The target is a LysR family transcriptional regulator, a member of a widespread group of bacterial DNA-binding proteins. The site combines an N-terminal loop with a helical surface whose hydrophobic side chains are bordered by polar and charged ones.

Target sequence: MKNYSRATTGIDLNLIPVFIEIVRCGSMAKASLRLEMSRPAVSLALKRFNQLFDEPLFYRKGLYLEPTEKALDLTRSLEILMGEIHDNIAGVNSARNKAPTQNVPERENIMPRSEPTL

Starting design, an 85-residue minibinder: QNVFEAYDNVFSNYPLADQMLAFLIKNLMLIGIRRGEKEEAIRVLRKVLKKYGKDEGFLDMFREIVEEVGDEDYRRFFEDYVANN

This is the structural model for those sequences.
């Protein structure tokens, strides 16, 4: 029996930022520090995230995790999607301009003090 | 290069678990409404239906999302899809 509708309301949106940060850091330890989460919490979040994509996204390389090429591509797409999802929630309070924000590549600024709400 | 292309990439190139698929479909519909770009959202959703639409469980989920969103353009789009497939 497939119960798609109930599953859609149960997604923990914090899983996506954890995945993105692990890809960026290459290490759960570094990601845990940047996210201000415990190592077990980061590990659990990644495990849950992997269940949402039926494909291996990392492999071990010594003491580090190396993302697959698909994980890198997925990260770029998810960064775009999460930006729009975040704007959906924030748009109630700040809809004064929707200018596309695109000519500044942001490789290193993803250390928010506050976590994204979705 | 834009949000609709990002959705298209994820739907087309990754095997998605049911929960993630439903979540992304719903948010794509909402973004289409919010940005006044439902035609772009529908273009991507049509490809999603082409990929998954033979699964009755998927169609049930899609219908529930359309009902939750409550937008007449998406409802008409889905009804037209069902009538022609």
């Amino acid at each position: 029996m497939k119960n798609y509708s109930r599953a859609t309301t149960g997604i923990d949106l914090n899983l996506i930022p954890v995945f993105i940060e692990i890809v960026r850091c290459g290490s759960m330890a570094k990601a845990s520090l940047r996210l201000e989460m415990s190592r077990p919490a980061v590990s659990l979040a990644l495990k849950r995230f992997n269940q949402l994509f039926d494909e291996p996204l990392f492999y071990r390389k010594g003491l580090y995790l190396e993302p697959t090429e698909k994980a890198l591509d997925l990260t770029r797409s998810l960064e775009i999607l999460m930006g729009e999802i975040h704007d959906n929630i924030a748009g109630v309070n700040s809809a004064r301009n929707k200018a596309p924000t695109q000519n500044v590549p942001e490789r290193e600024n993803i250390m928010p003090r506050s976590e994204p709400t979705l | 290069q834009n949000v609709f292309e990002a959705y298209d990439n994820v739907f087309s190139n990754y095997p998605l678990a049911d929960q993630m698929l439903a979540f992304l479909i719903k948010n794509l519909m909402l973004i289409g409404i919010r940005r006044g770009e439902k035609e772009e959202a529908i273009r991507v959703l049509r490809k999603v239906l082409k990929k998954y639409g033979k699964d009755e469980g998927f169609l049930d989920m899609f219908r529930e999302i359309v009902e939750e969103v409550g937008d007449e353009d998406y409802r008409r789009f889905f009804e037209d899809y069902v009538a022609n497939n």

All structures and outcomes here are computed rather than measured in an assay. Every edit is made in the binder, and each step is compared with the best design so far.

## Step 1: Tyr14Gln

In which direction does Tyr14Gln push binding?

Prediction: Downward. Tyr14, in the loop after the binder's first helix, rests against target Phe53, Lys70, Asp73 and Leu74, hydrogen bonding to Asp73 and the nearby backbone. Glutamine only grazes Lys70 and Leu74, which suggests that a flexible amide cannot replace the ring.

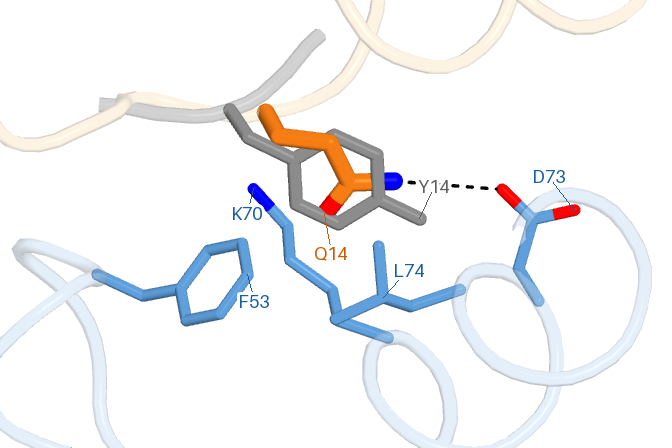
Tyr14Gln, with the old side chain in gray, the new one in orange, and target Phe53, Lys70, Asp73 and Leu74 in blue. These views use one predicted model apiece and draw its polar contacts as dashes; some don't hold up in repeat predictions, and the text doesn't count them.

## Step 2: Asn27Leu

How would you characterise the impact of Asn27Leu on the bound state?

Prediction: The bound state is strongly destabilised. Asn27, in binder helix 2, lies against target Ile85. The leucine variant cannot be placed reliably on the target, so its contacts offer no explanation.

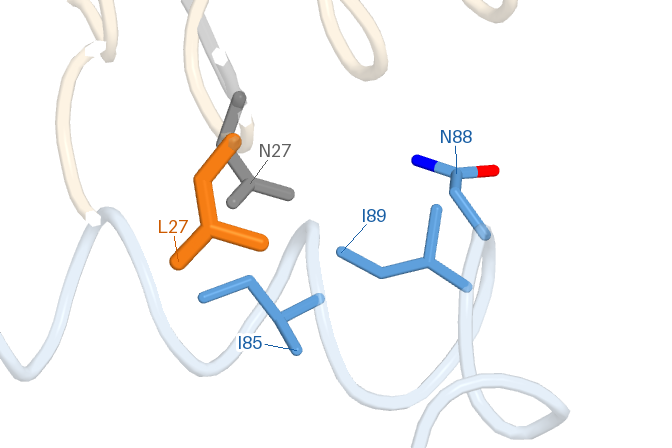
Asn27Leu beside target Ile85, Asn88 and Ile89.

## Step 3: Asp18Pro

Does Asp18Pro impair binding to the target?

Prediction: No, it greatly improves binding, and the edit is carried forward. At the start of binder helix 2, aspartate touches and hydrogen bonds to target Tyr4. Proline gives up that bond but lies along Lys2, Asn3 and Tyr4. Binder Asp55 and Phe58 now reach Tyr4 too, and binder Leu16 gains a backbone hydrogen bond to target Lys2. Proline suits a helix's first turn, and its rigid ring may help seat the target's loop.

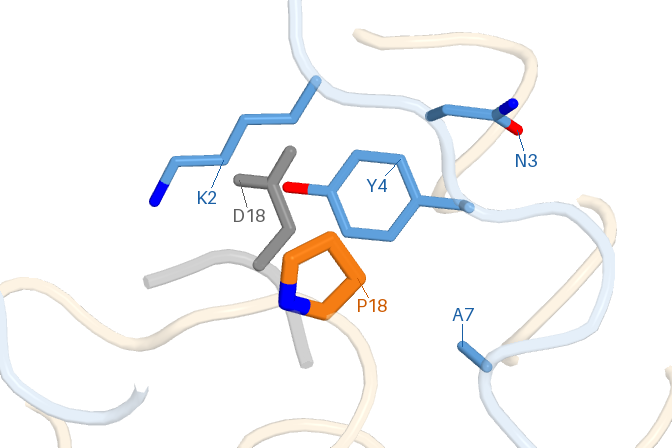
Asp18Pro beside target Lys2, Asn3, Tyr4 and Ala7.

## Step 4: Asn27Arg, Arg34Gly, Arg35Asp

Is the combination of Asn27Arg, Arg34Gly and Arg35Asp an upgrade?

Prediction: No, a downgrade. Arg34 and Arg35 in binder helix 2 form salt bridges with target Glu84. Glycine has no side chain to offer, and aspartate brings a like charge close to that acid. Binder positions 27 and 34 also lose their hydrogen bonds to target Asn88. Any of these changes could contribute.

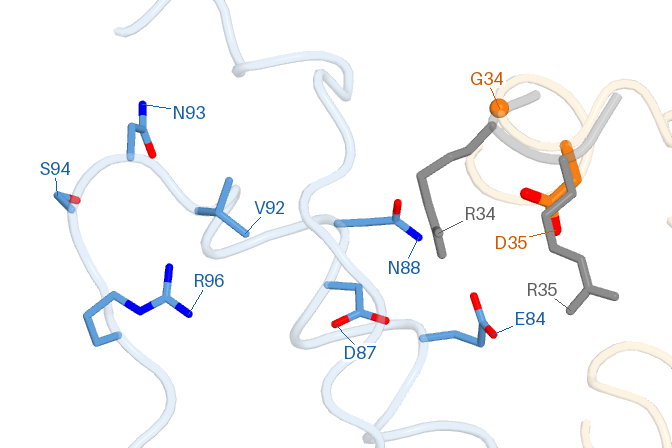
Arg34Gly and Arg35Asp near target Glu84, Asp87 and Asn88.

## Step 5: Val3Ile, Asp55Gly, Glu64Gln

Is binding lost with Val3Ile, Asp55Gly and Glu64Gln?

Prediction: Yes, binding declines. Ile3 in binder helix 1 adds contact with target Leu81, but binder Gly55 hardly reaches target Tyr4, and Gln64 drops the glutamate's hydrogen bond to target Thr8. The losses seem to outweigh new contacts elsewhere, though no single edit can be blamed.

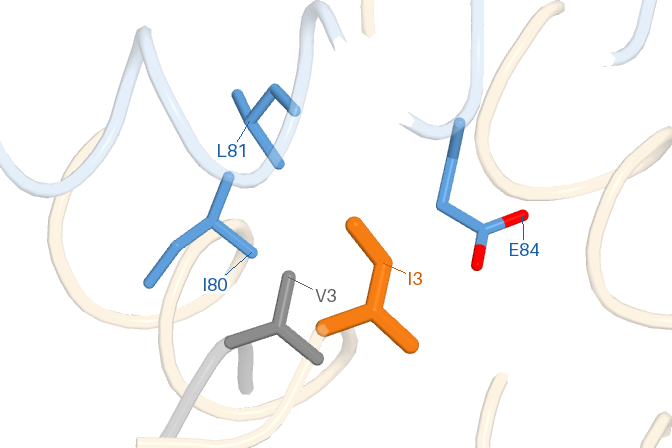
Val3Ile beside target Ile80, Leu81 and Glu84.

## Step 6: Phe58Gly

In which direction does Phe58Gly push binding?

Prediction: Downward. Phe58 in binder helix 4 leans on target Tyr4. Glycine loses that contact, and binder Pro18 parts from target Lys2 and Asn3. The ring probably supports the target's loop, and glycine may also loosen the binder's helix.

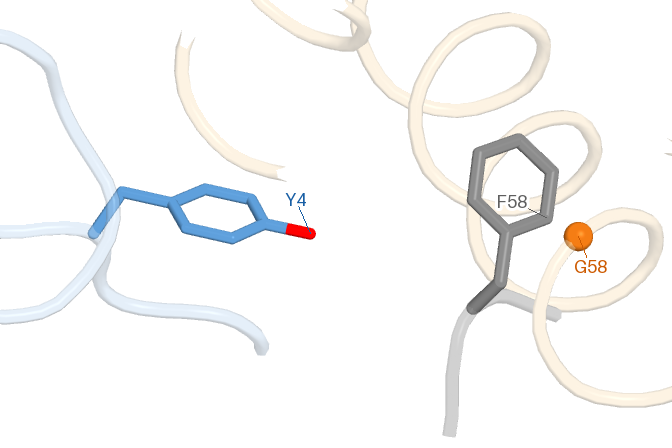
Phe58Gly beside target Tyr4.

## Step 7: Leu16Trp

What does Leu16Trp do to the bound state?

Prediction: The bound state is destabilised. Tryptophan keeps this loop position's contact with target Phe53 and adds Leu74. However, binder Val10 loses Leu74 and binder Met20 loses Phe53, so the bulky ring appears to displace its neighbours.

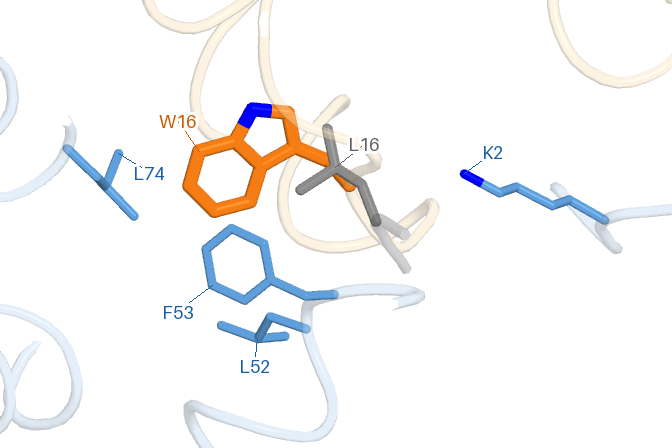
Leu16Trp among target Lys2, Leu52, Phe53 and Leu74.

## Step 8: Asn27Leu with Pro18

Does Asn27Leu impair binding now that the binder carries Pro18?

Prediction: Yes, binding is severely impaired. Leucine still meets target Ile85 but cannot make asparagine's hydrogen bond to target Asn88. Both leucine variants fare badly, suggesting that this position needs a compact polar group.

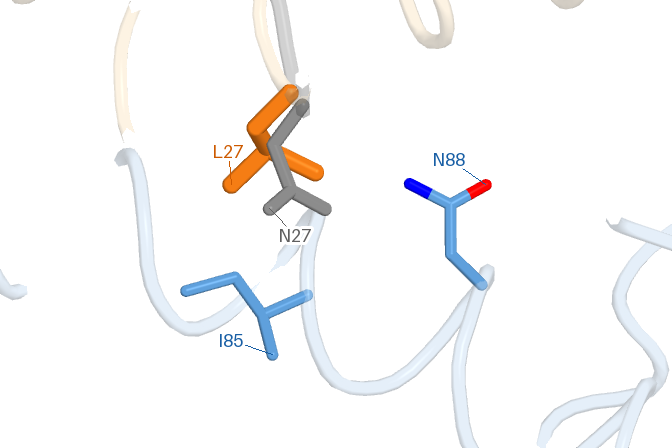
Asn27Leu beside target Ile85 and Asn88.

## Step 9: Tyr14His

Is Tyr14His an upgrade?

Prediction: Yes, an upgrade, and it joins the best design so far. Histidine gives up tyrosine's hydrogen bonds to the target backbone, but stays against target Lys70 and Leu74 and bonds to Glu55 as well as Asp73. Unlike glutamine it retains a flat ring, whose nitrogens seem well placed between these acids.

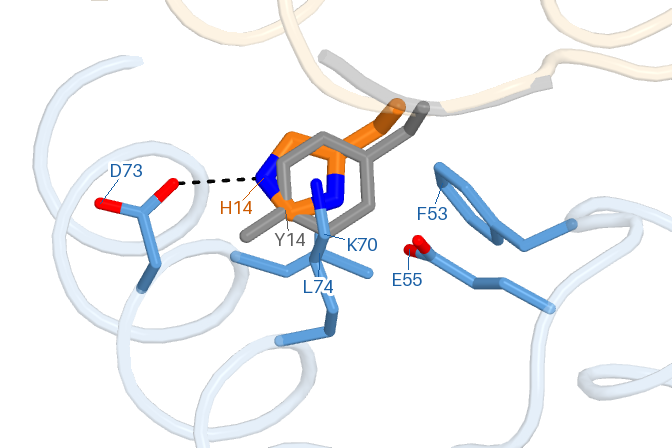
Tyr14His among target Phe53, Glu55, Lys70, Asp73 and Leu74.

## Step 10: Leu16Pro, Ile31Thr, Glu68Gln

Is binding lost with Leu16Pro, Ile31Thr and Glu68Gln?

Prediction: No, it is gained, and all three edits are kept. In binder helix 2, Thr31 retains isoleucine's contact with target Glu84 and adds hydrogen bonds to Glu84 and Asn88. Binder Pro16 stays on target Phe53 and may stiffen its own loop, while position 68 only brushes target Thr8 either way. The new hydroxyl is a plausible contributor, but the credit belongs to the set.

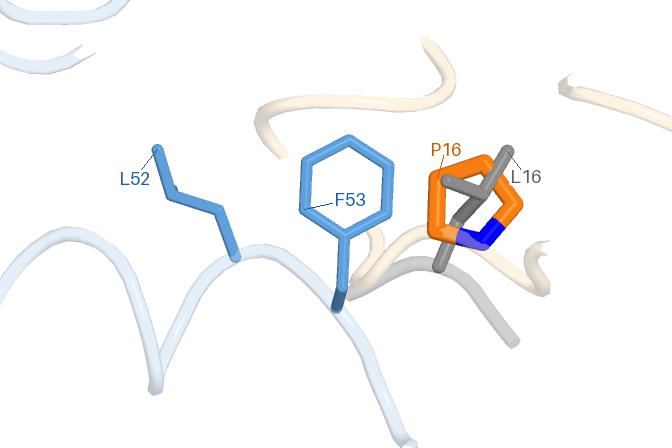
Leu16Pro beside target Leu52 and Phe53.

## Step 11: Val10Lys, Ala22Ser, Glu64Gly

In which direction do Val10Lys, Ala22Ser and Glu64Gly push binding?

Prediction: Steeply downward. Val10 in binder helix 1 covers target Phe53 and Leu74, whereas lysine leaves Phe53 and brings a charge to a hydrophobic patch. Binder Gly64 lets go of target Thr8. Either change could be costly, and a new hydrogen bond from Ser22 to the backbone of target Ala7 does not rescue the set.

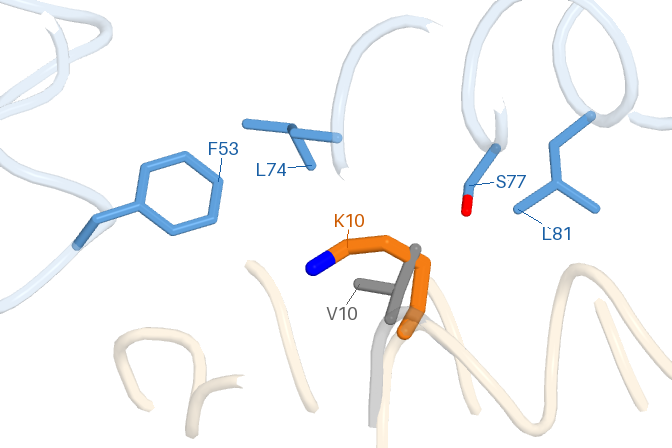
Val10Lys among target Phe53, Leu74, Ser77 and Leu81.

## Step 12: Gln19Val

How would you characterise the impact of Gln19Val on the bound state?

Prediction: The bound state is essentially unaltered, so glutamine stays. This position in binder helix 2 trades contact with target Ala7 for contact with target Ile11, apparently an even exchange.

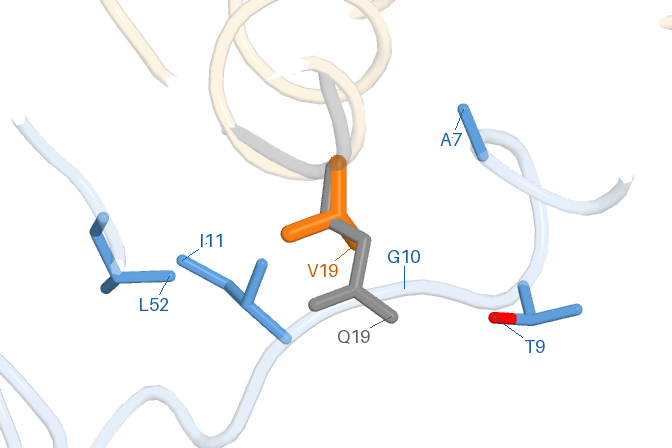
Gln19Val near target Ala7, Thr9, Ile11 and Leu52.

## Step 13: Tyr7Asn, Asp55Pro, Phe58Tyr

Do Tyr7Asn, Asp55Pro and Phe58Tyr impair binding?

Prediction: Yes, binding is badly impaired. Binder Asn7 still touches target Leu81, but neither Pro55 nor Tyr58 holds on to target Tyr4. The binder shifts, and its Thr31 and Arg34 lose polar links to target Glu84 and Asp87, respectively. A disturbance around Tyr4 may spread across the interface, though the edits cannot be separated.

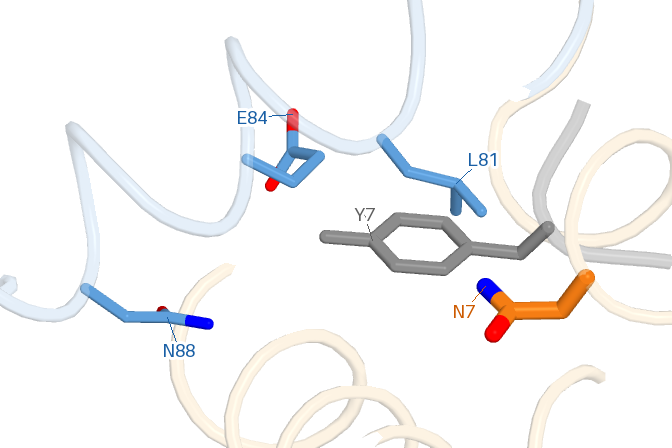
Tyr7Asn near target Leu81, Glu84 and Asn88.

## Step 14: Asn13Tyr, Gln19Tyr, Leu24Tyr

Do Asn13Tyr, Gln19Tyr and Leu24Tyr amount to an upgrade?

Prediction: No, a large downgrade. Binder Tyr13 spreads over target Phe53, Lys70, Asp73 and Leu74, Tyr19 stays on target Ala7, and Tyr24 reaches target Leu78 and Leu81. Yet the binder moves: its Val10 leaves Phe53 and Leu74, and its His14 loses the bond to target Glu55. The combined bulk probably disrupts the existing fit.

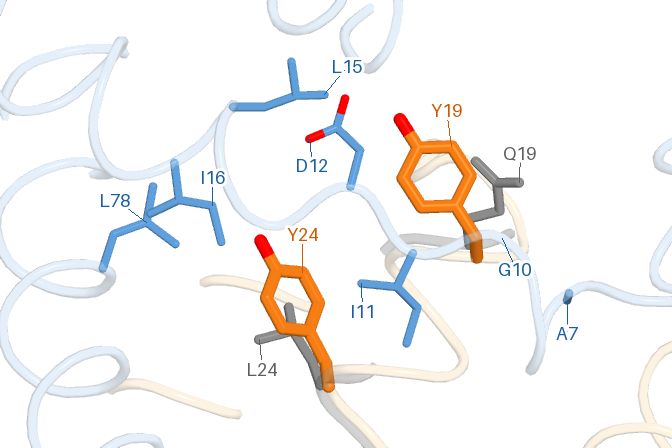
Gln19Tyr and Leu24Tyr near target Ala7, Ile11, Ile16 and Leu78.

## Step 15: Ala22Asn

Is binding lost with Ala22Asn?

Prediction: No, it is preserved, but without a gain alanine stays. In binder helix 2, asparagine keeps contact with target Ala7, while both it and binder Glu64 lose target Thr8. This suggests that Thr8 contacts are dispensable and may not explain the declines in steps 5 and 11.

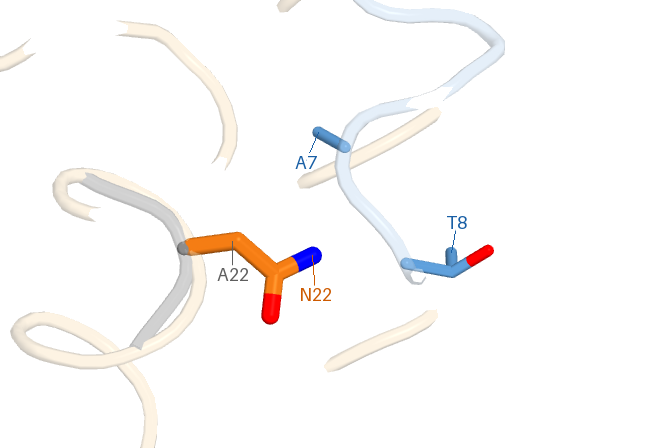
Ala22Asn beside target Ala7 and Thr8.

## Step 16: Phe23Val

In which direction does Phe23Val push binding?

Prediction: Nowhere much; it stays put, and phenylalanine is retained. The ring in binder helix 2 spans target Ile11, Leu13 and Ile85, while valine reaches only Ile11. The contacts do not explain why this costs so little.

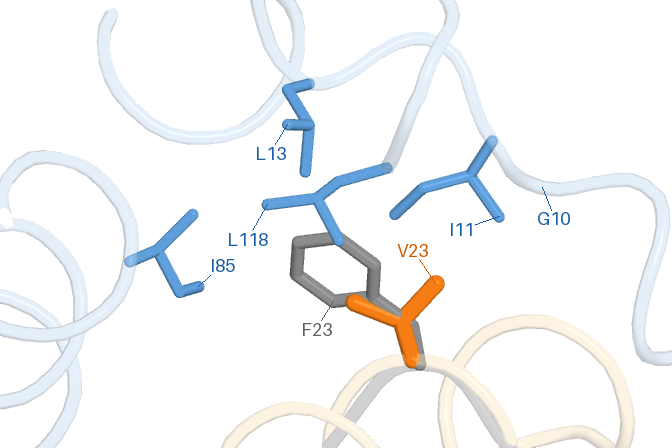
Phe23Val near target Ile11, Leu13 and Ile85.

## Step 17: His14Lys, Ala22Tyr, Gly57Val

How do His14Lys, Ala22Tyr and Gly57Val affect the bound state?

Prediction: The bound state is greatly destabilised. Binder Lys14 touches only target Glu55, losing histidine's hydrogen bonds and broad packing. Binder Tyr22 skims target Ala7, and Val57 meets target Tyr4 as binder Asp55 leaves it. The result fits a need for a ring at position 14, although the other edits may share the blame.

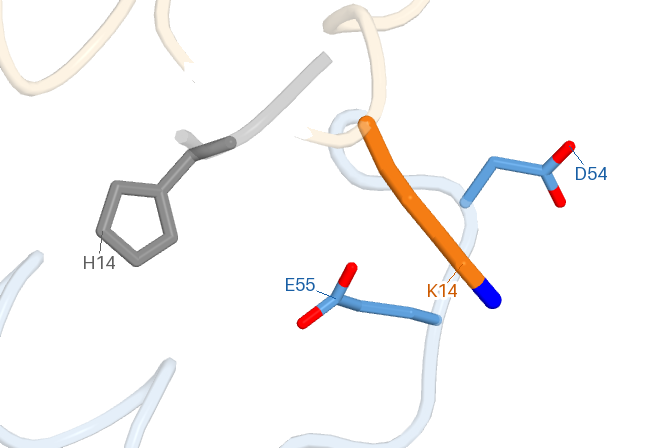
His14Lys near target Asp54 and Glu55, with the old binder laid onto the new pose.

## Step 18: Met61Leu

Does Met61Leu impair binding?

Prediction: No; binding is left intact, and methionine remains. Both side chains reach from binder helix 4 to target Tyr4 and Ala7, so similar size and hydrophobicity seem sufficient. Binder Ile65 loses target Thr8 at no apparent cost.

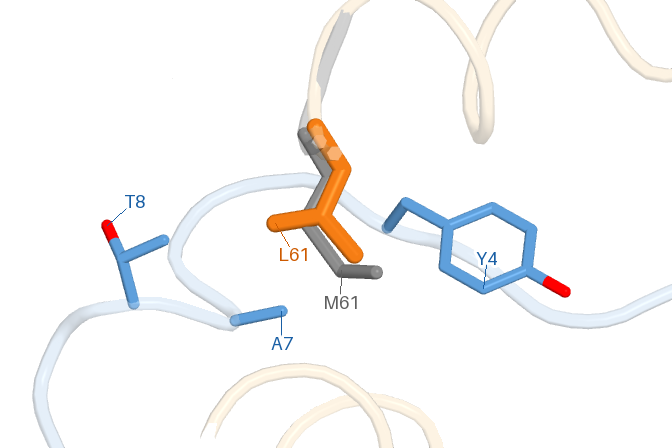
Met61Leu beside target Tyr4, Ala7 and Thr8.

## Step 19: Gln1Asp

Is Gln1Asp an upgrade?

Prediction: No, more of a sidegrade, and it is not kept. The binder's first residue scarcely reaches target Ile80 as glutamine and makes no lasting contact as aspartate, so little seems to depend on it.

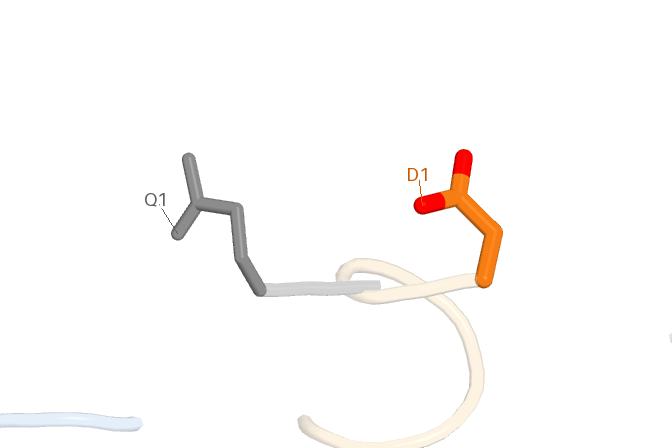
Gln1Asp, with the old binder laid onto the new pose and no target residue close enough to draw.

## What this target wants

The best design overall comes from step 10. It carries Tyr14His, Leu16Pro, Asp18Pro, Ile31Thr and Glu68Gln, and is predicted to bind far better than the start, with a confidently modelled interface.

Final design: QNVFEAYDNVFSNHPPAPQMLAFLIKNLMLTGIRRGEKEEAIRVLRKVLKKYGKDEGFLDMFREIVEQVGDEDYRRFFEDYVANN

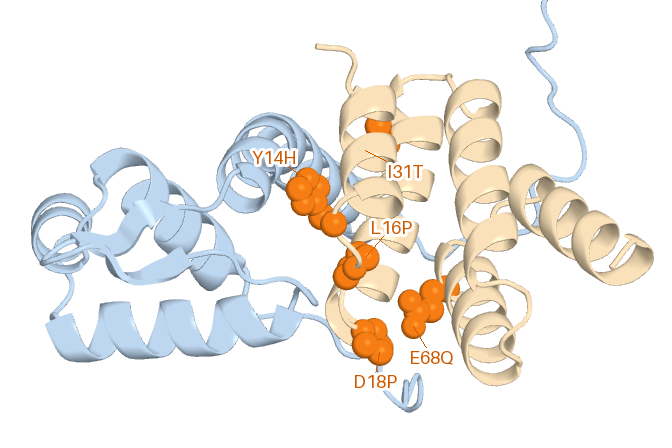
The final complex, with the target in pale blue, the binder in pale orange, and side chains that differ from the start as orange spheres.

Against the target's N-terminal loop, the predictions favor proline at binder position 18, with phenylalanine at 58 and methionine or leucine at 61 supporting target Tyr4. Around target Phe53 and Leu74, they favor a hydrogen-bonding ring at binder position 14, histidine ahead of tyrosine, with compact nonpolar residues at 10 and 16. Facing target Glu84, Asp87 and Asn88, they favor a polar binder surface: Asn27 most clearly, with Thr31, Arg34 and Arg35 supported only by combined edits.

Binder positions 1, 19, 22 and 23 tolerate the single edits tried. The predictions argue against leucine at 27, glutamine at 14, tryptophan at 16 and glycine at 58. Less directly, they discourage placing a charge on the hydrophobic patch, an acid beside target Glu84, or several bulky rings where the surfaces already fit.